The target was maleylacetoacetate isomerase, a zeta-class glutathione S-transferase from Pseudomonadota.

Target sequence: MATLHTYFRSSAAYRVRIFLALKGLEYQKAFVNLRQGQQTAEDYQQINAQGLIPTWEDDSGSYSQSLAIMLFIEDKYPTPALLPSDPAKKAQVLSVVQHIACDIHPLNNLRVLNYLKNKLHLGAAAVDDWYAHWIQLGFDALETILSQTAGRYCFGDTPTFADCFLIPQMYNAIRFNVDLSAYPTLRRIYEYANTQPAFIAAMPENQEDAV

Starting nanobody (VHH) sequence: DVQLVESGGGLVQAGGSLRLSCAASGFTISEAVMYWGRQAPGKGREWVSGIGVDDDSVAYASSVKGRFTISRDNAKNTLYLQMNNLKPEDTALYYCVKHNPIRLGGSPLPRELSYWGQGTQVTVSS

In silico complex, binder last:
Amino acid sequence: MATLHTYFRSSAAYRVRIFLALKGLEYQKAFVNLRQGQQTAEDYQQINAQGLIPTWEDDSGSYSQSLAIMLFIEDKYPTPALLPSDPAKKAQVLSVVQHIACDIHPLNNLRVLNYLKNKLHLGAAAVDDWYAHWIQLGFDALETILSQTAGRYCFGDTPTFADCFLIPQMYNAIRFNVDLSAYPTLRRIYEYANTQPAFIAAMPENQEDAV
Amino acid sequence: DVQLVESGGGLVQAGGSLRLSCAASGFTISEAVMYWGRQAPGKGREWVSGIGVDDDSVAYASSVKGRFTISRDNAKNTLYLQMNNLKPEDTALYYCVKHNPIRLGGSPLPRELSYWGQGTQVTVSS
């Protein structure tokens, strides 16, 4: 039985939970409490040297990084497909995915926020401005792109990898009170997705380790 | 007033079956996203199975997939959970939930709370 190492408020783990729910795959959850620093424990770092969440373990090995995990699982269990087979459409989906994974999320990861507060001694207002700035800069581009491609989801009326990445990023933006009034397309996708059972199953509030 | 009343729990031997019911009032069940959750002693709440509004899609937690079936009877305004091949680890308080999705607009949206029933106990003996 495959195992996902997860924490309910981890944005990257949330991506994989959505993906697994949409795939309908069976797996076990191993909870890693990031508020208690369990990702830095020796036993966890034996399976993920980065000390990051998520990690996927199955009979073939251990894999880190949410996109790599999802690509591995997509290839291993291709139905239902969440990544288009057409190269141009696949590139468009992965471009949105990578915009979130590379250009938005890392700048607002807990490690960066702690560095700003503890090493650079920024006050709470400055950290909040930092958080909102990078979210809004990224969402400006995503709103433009997705206004041209969206139906119920990021690319038409069926979910893709893009939805697995967008929903967790929107969740964080909402939790940190970022002004989203400029992003009606992103808001519509978020609202629709969260009426669907697979997305609800993956919600941070519905995880066993939620507090 | 929204009310959710679960029934159908009880004591059952491993390998047995139970059918849980959730009688809903104060809203139309066919217009709501509904799910079942459970909580075992000393553990957190676990999402078990859900059913959507706009299509026939259902979802199951991996621990119950293939053994449990969610359904609803719109005429009786009732949600069901058919539980087959029960295991001791299925022992929990089972509750149904009317999911209230967060709505985002140009103005701050009121926070909507999910509605929970009081639950029905399922105990599976080995």

All structures and changes in binding described here were computational predictions, and none was checked by experiment.

The first mutant carried S107Y in CDR3 (numbering is sequential along each chain), where the nanobody's Ser107 had no lasting contact with the target. It ranked far lower than the starting design, and no reliable bound structure was obtained. The contacts offered no explanation, although the loop may have accommodated a large ring poorly. The starting design remained the parent sequence, the best design so far and the basis for the next mutant.

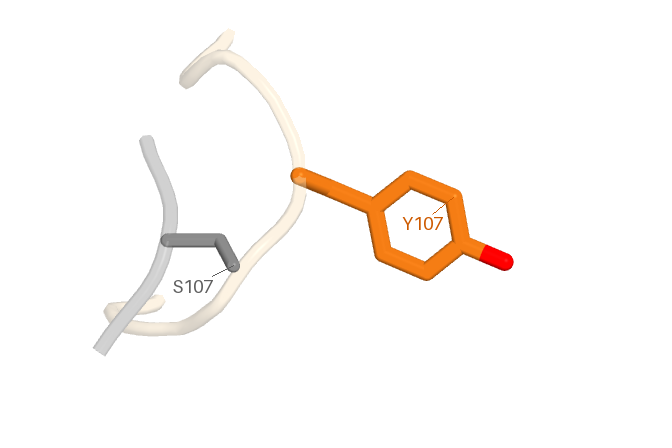
The S107Y swap laid onto the parent pose, with the old side chain gray and the new one orange; target residues, blue in close-ups, were too distant to draw. These views use one predicted model apiece and draw its polar contacts as dashes; a bond that most other predictions lack is treated as absent in the text.

Two CDR3 swaps, G105S and S114N, were then made together. Gly105 grazed the target's Arg187 and Glu191, while Ser114 had no regular partner. Predicted affinity rose, and both swaps entered the parent sequence. Neither new residue held a steady contact, so the gain was unexplained and could not be assigned to either swap.

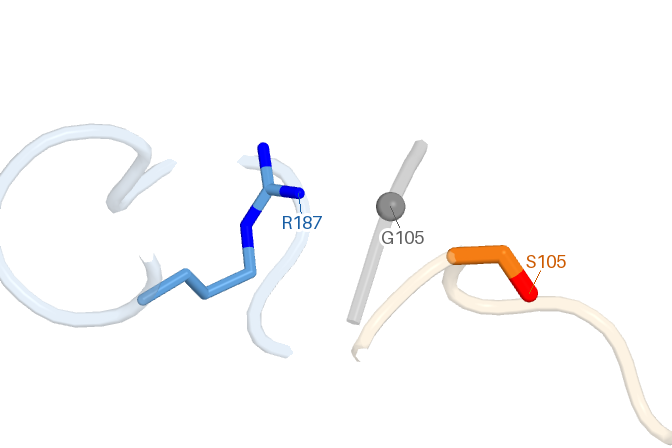
The G105S swap beside target Arg187.

L113K replaced a CDR3 leucine that did not consistently touch the target. This mutant ranked higher and became the parent sequence. Lys113 made no lasting contact either, but others appeared: the binder's Ser57 hydrogen-bonded to target Gln196, its Gly106 formed a backbone-to-backbone hydrogen bond with target Ser181, and its Pro108 rested against target Asn177. The benefit was probably indirect, perhaps through a change in how CDR3 sat.

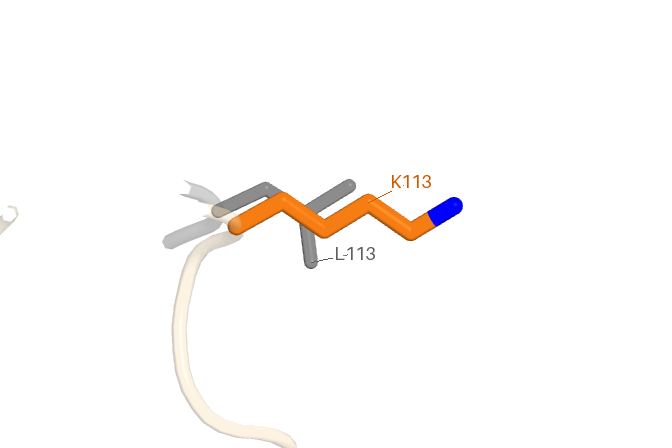
The L113K swap, with no target residue near enough to draw.

The next mutant combined V33F in CDR1 with S57V in CDR2. Val33 lay against the target's Thr195 and Ile200, and Ser57 supplied the hydrogen bond to Gln196. The pair was predicted to weaken binding greatly and was discarded. No dependable pose emerged. Phenylalanine may have been too bulky, and valine lacks serine's hydroxyl, but these effects were not separated.

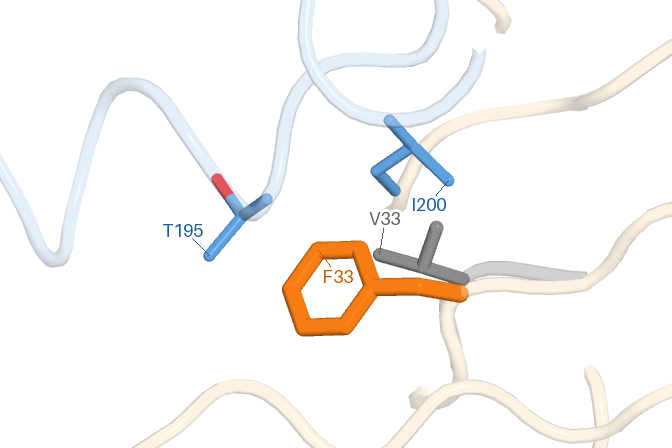
The V33F swap with target Thr195 and Ile200.

L104Q altered a CDR3 leucine that nestled among the target's helical residues Ile174, Arg187, Tyr190 and Glu191, its backbone hydrogen-bonded to Glu191. Predicted affinity fell sharply, and the complex could not be modelled with confidence. Ile174, the tyrosine ring and the aliphatic stems of the charged residues probably formed a nonpolar seat ill suited to an amide.

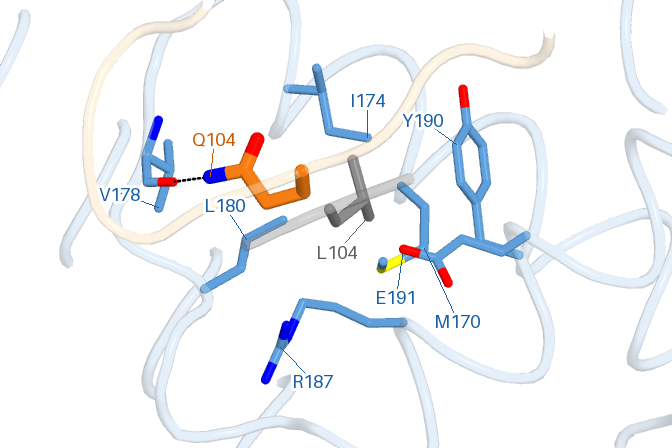
The L104Q swap among target Met170, Ile174, Arg187, Tyr190 and Glu191.

S57G removed the CDR2 side chain at the position hydrogen-bonded to target Gln196. The ranking was essentially unchanged, and the parent sequence was kept. Gly57 only brushed target Pro197, which suggested that the lost bond had contributed little, as is common where water can take a polar partner's place.

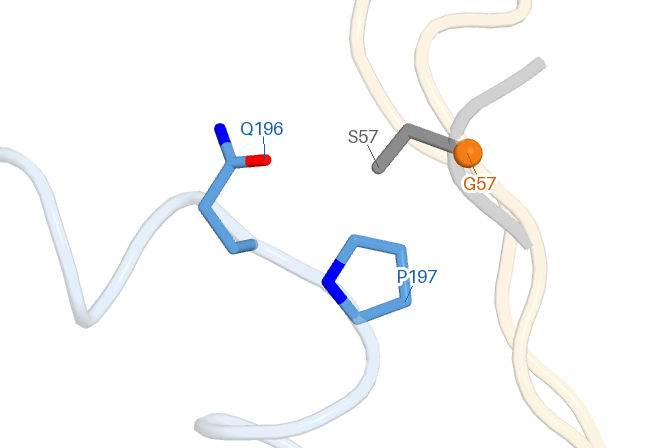
The S57G swap near target Gln196 and Pro197.

In R103F, phenylalanine replaced a CDR3 arginine that made only glancing contact with target Glu191. The mutant was expected to be a much weaker binder, and its placement on the target was uncertain. So slight a contact hardly explained the loss, though arginine may have offered longer-range attraction to the glutamate or supported the loop's shape.

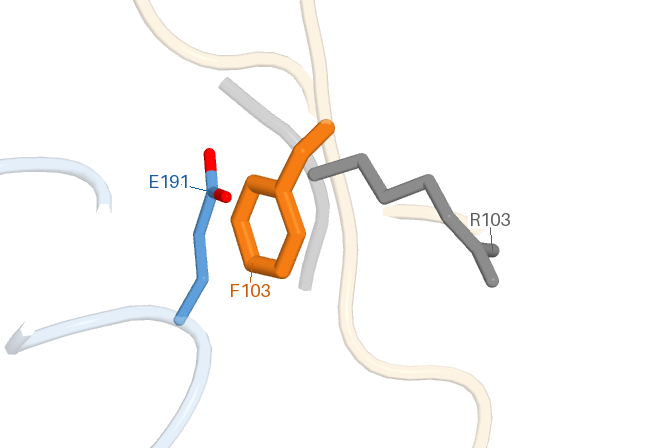
The R103F swap next to target Glu191.

A59D introduced a carboxylate in CDR2, where Ala59 sat against target Pro197. It ranked lower than the parent sequence. Asp59 touched both Pro197 and Ala198, and the bond between binder Gly106 and target Ser181 disappeared. A likely cost was the partial burial of a charge against nonpolar residues that could not compensate it.

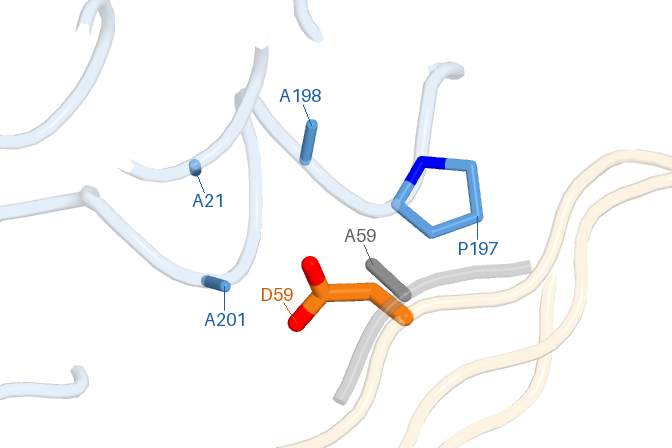
The A59D swap with target Ala21, Pro197, Ala198 and Ala201.

V33N placed a polar amide where the CDR1 valine met target Thr195 and Ile200. The mutant was predicted to bind far more weakly, and it gave no trustworthy pose. Because asparagine is close to valine in size, the loss pointed to a need for nonpolar character or branched shape at this position.

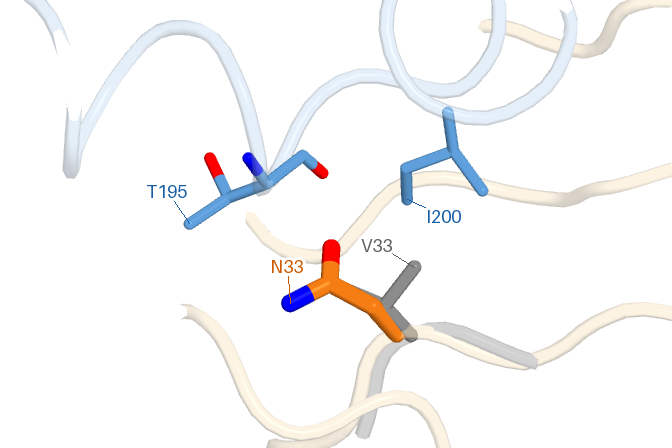
The V33N swap facing target Thr195 and Ile200.

L104S and P108A together shortened the CDR3 leucine seated against target Ile174, Arg187, Tyr190 and Glu191 and replaced the proline touching Asn177. The mutant ranked far lower. Ser104 kept the backbone hydrogen bond to Glu191 and added another bond to that residue, yet packed only against Arg187. Ala108 had no stable contact, and binder Gly106 lost its bond to Ser181. The extra hydrogen bond apparently could not repay the lost packing, although P108A may have shared the blame.

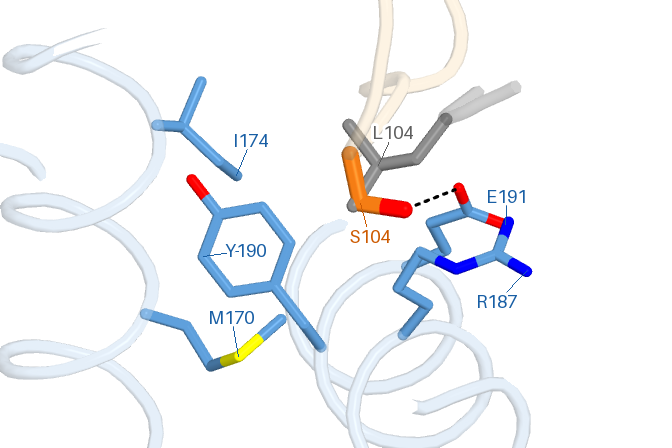
The L104S swap with target Met170, Ile174, Arg187, Tyr190 and Glu191.

G50R put a long, charged side chain on a CDR2 glycine that just reached target Pro197. Predicted affinity fell steeply, with no convincing bound arrangement. There was probably too little room for arginine between the nanobody and this helical stretch of the target.

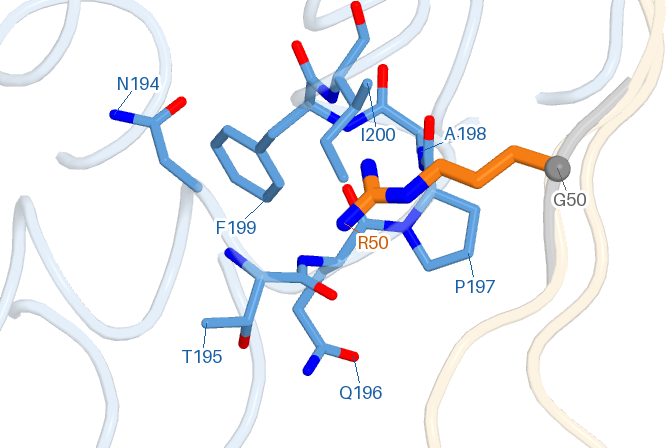
The G50R swap laid onto the parent pose, with target residues Asn194 through Ile200.

V33I added one carbon to the CDR1 side chain contacting target Thr195 and Ile200. Predicted binding stayed about level, so valine was retained. Ile33 touched Thr195 alone, and the contacts of binder Gly106 and Pro108 with target Ser181 and Asn177 were lost. The position thus seemed to accept either branched aliphatic residue, and those two CDR3 contacts appeared dispensable.

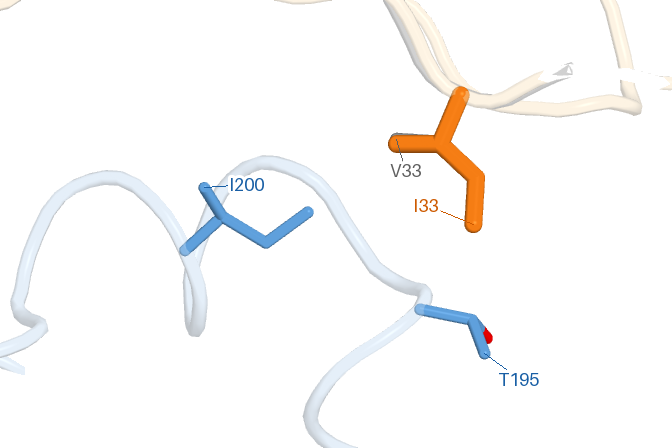
The V33I swap alongside target Thr195 and Ile200.

L104R brought a positive charge to the leucine's site among target Ile174, Arg187, Tyr190 and Glu191. The swap was predicted to weaken binding severely, and no reliable complex resulted. Although Glu191 offered a possible charge partner, arginine probably fitted the nonpolar seat badly and may have been repelled by Arg187.

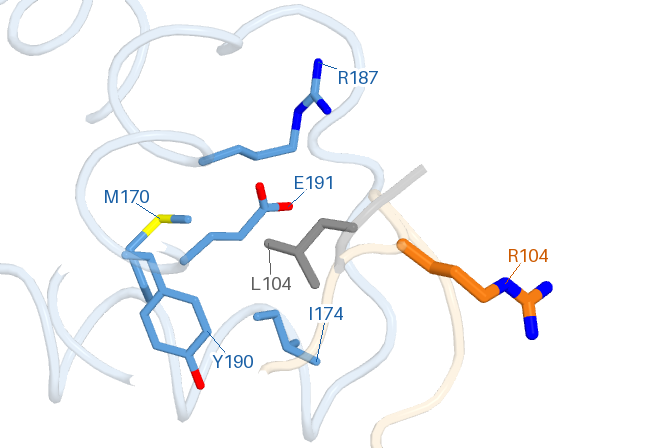
The L104R swap amid target Met170, Ile174, Arg187, Tyr190 and Glu191.

L104R was also paired with R111Q, changing both that leucine and a CDR3 arginine that formed a salt bridge with target Glu205. This mutant ranked far below the parent sequence and could not be placed confidently. Since L104R alone had caused a large loss, the value of the salt bridge remained unknown.

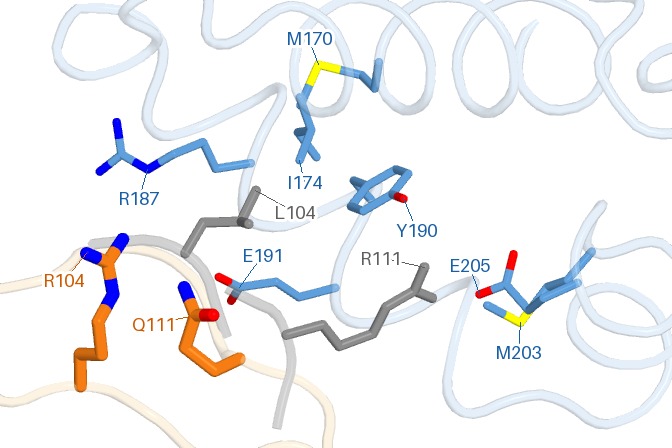
The L104R and R111Q swaps laid onto the parent pose, with target residues including Ile174, Arg187, Tyr190, Glu191 and Glu205.

Y35V replaced a CDR1 tyrosine that lay against target Ile200 and hydrogen-bonded to Asn206. The result was expected to be a far weaker binder, and its pose was unresolved. Valine has neither the reach of the ring nor its hydroxyl, so both interactions were probably compromised.

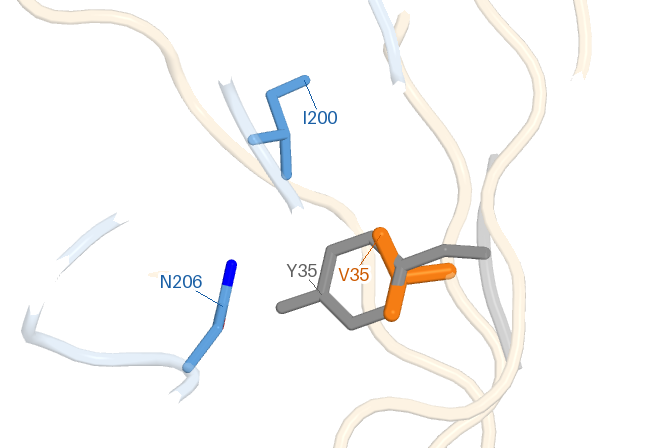
The Y35V swap with target Ile200 and Asn206.

H99Y exchanged one ring for another in CDR3, where His99 hydrogen-bonded to the backbone of target Asn194 and contacted Ile200 and Met203. The mutant was predicted to bind much more tightly and became the parent sequence. Tyr99 preserved all of these interactions and also packed against Asn194. The larger ring probably filled this partly nonpolar site better while still offering a hydrogen bond to the backbone.

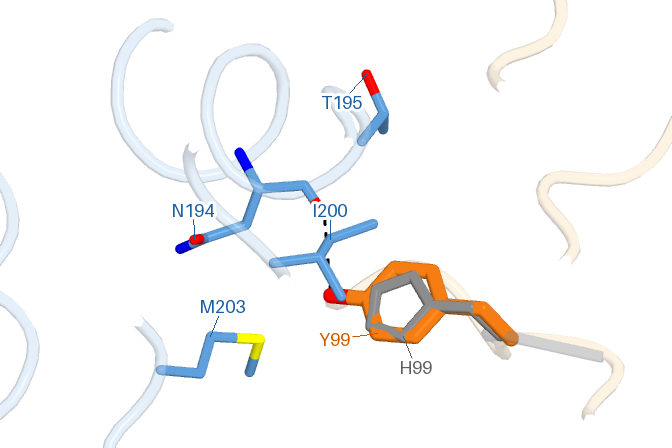
The H99Y swap with target Asn194, Thr195, Ile200 and Met203.

S107Y was tested on this new parent sequence, in which Ser107 still lacked a steady partner. Predicted affinity fell by a wide margin, and the swap was not kept. Tyr107 merely skimmed target Asp179 and Leu180. The binder's Pro101 gained contact with target Thr195, but its Tyr99 and Ile102 both lost their packing against Asn194. Tyrosine at 107 had now been unfavorable in two backgrounds, plausibly because it rearranged CDR3.

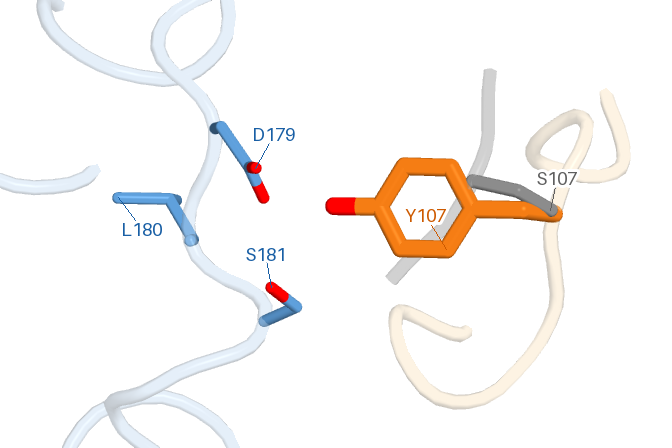
The S107Y swap near target Asp179, Leu180 and Ser181.

The best design overall was the H99Y mutant, which also carried G105S, L113K and S114N. It ranked far higher than the starting nanobody, and its interface was predicted with confidence.

Final sequence: DVQLVESGGGLVQAGGSLRLSCAASGFTISEAVMYWGRQAPGKGREWVSGIGVDDDSVAYASSVKGRFTISRDNAKNTLYLQMNNLKPEDTALYYCVKYNPIRLSGSPLPREKNYWGQGTQVTVSS

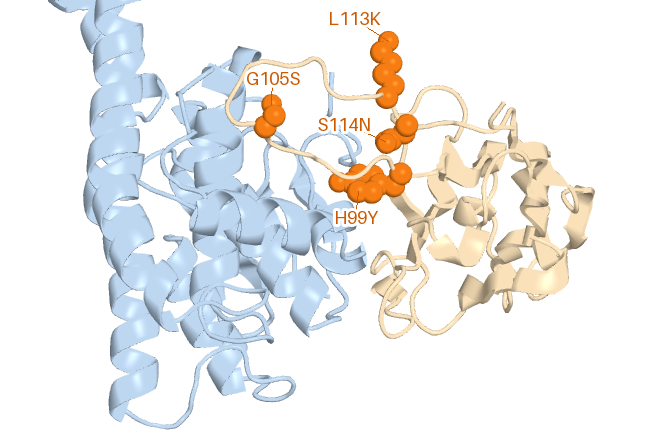
The final complex, with the target pale blue, the binder pale orange and the side chains that differ from the start as orange spheres.

Taken together, the predictions favored a binder that laid well-fitted nonpolar and aromatic side chains on the target surface from Arg187 to Asn206. Binder position 104 called for leucine against target Ile174 and Tyr190, and position 33 for valine or isoleucine against Thr195. Tyrosine was preferred at 35 and 99, where each combined packing on target Ile200 with a hydrogen bond, to Asn206 and the Asn194 backbone respectively. Near target Pro197, the small Gly50 and Ala59 were favored over larger, charged replacements. The binder's Trp47, Ser62, Lys65, Ile102 and Arg111 also lined the modelled interface, but their contributions were never isolated.

The predictions disfavored polar or charged residues at binder position 104, asparagine at 33, valine at 35, and the aromatic replacements tried for Arg103 and Ser107. They favored keeping Lys113 and the pair Ser105 and Asn114, which indicated that CDR3 residues could matter even without steadily touching the target.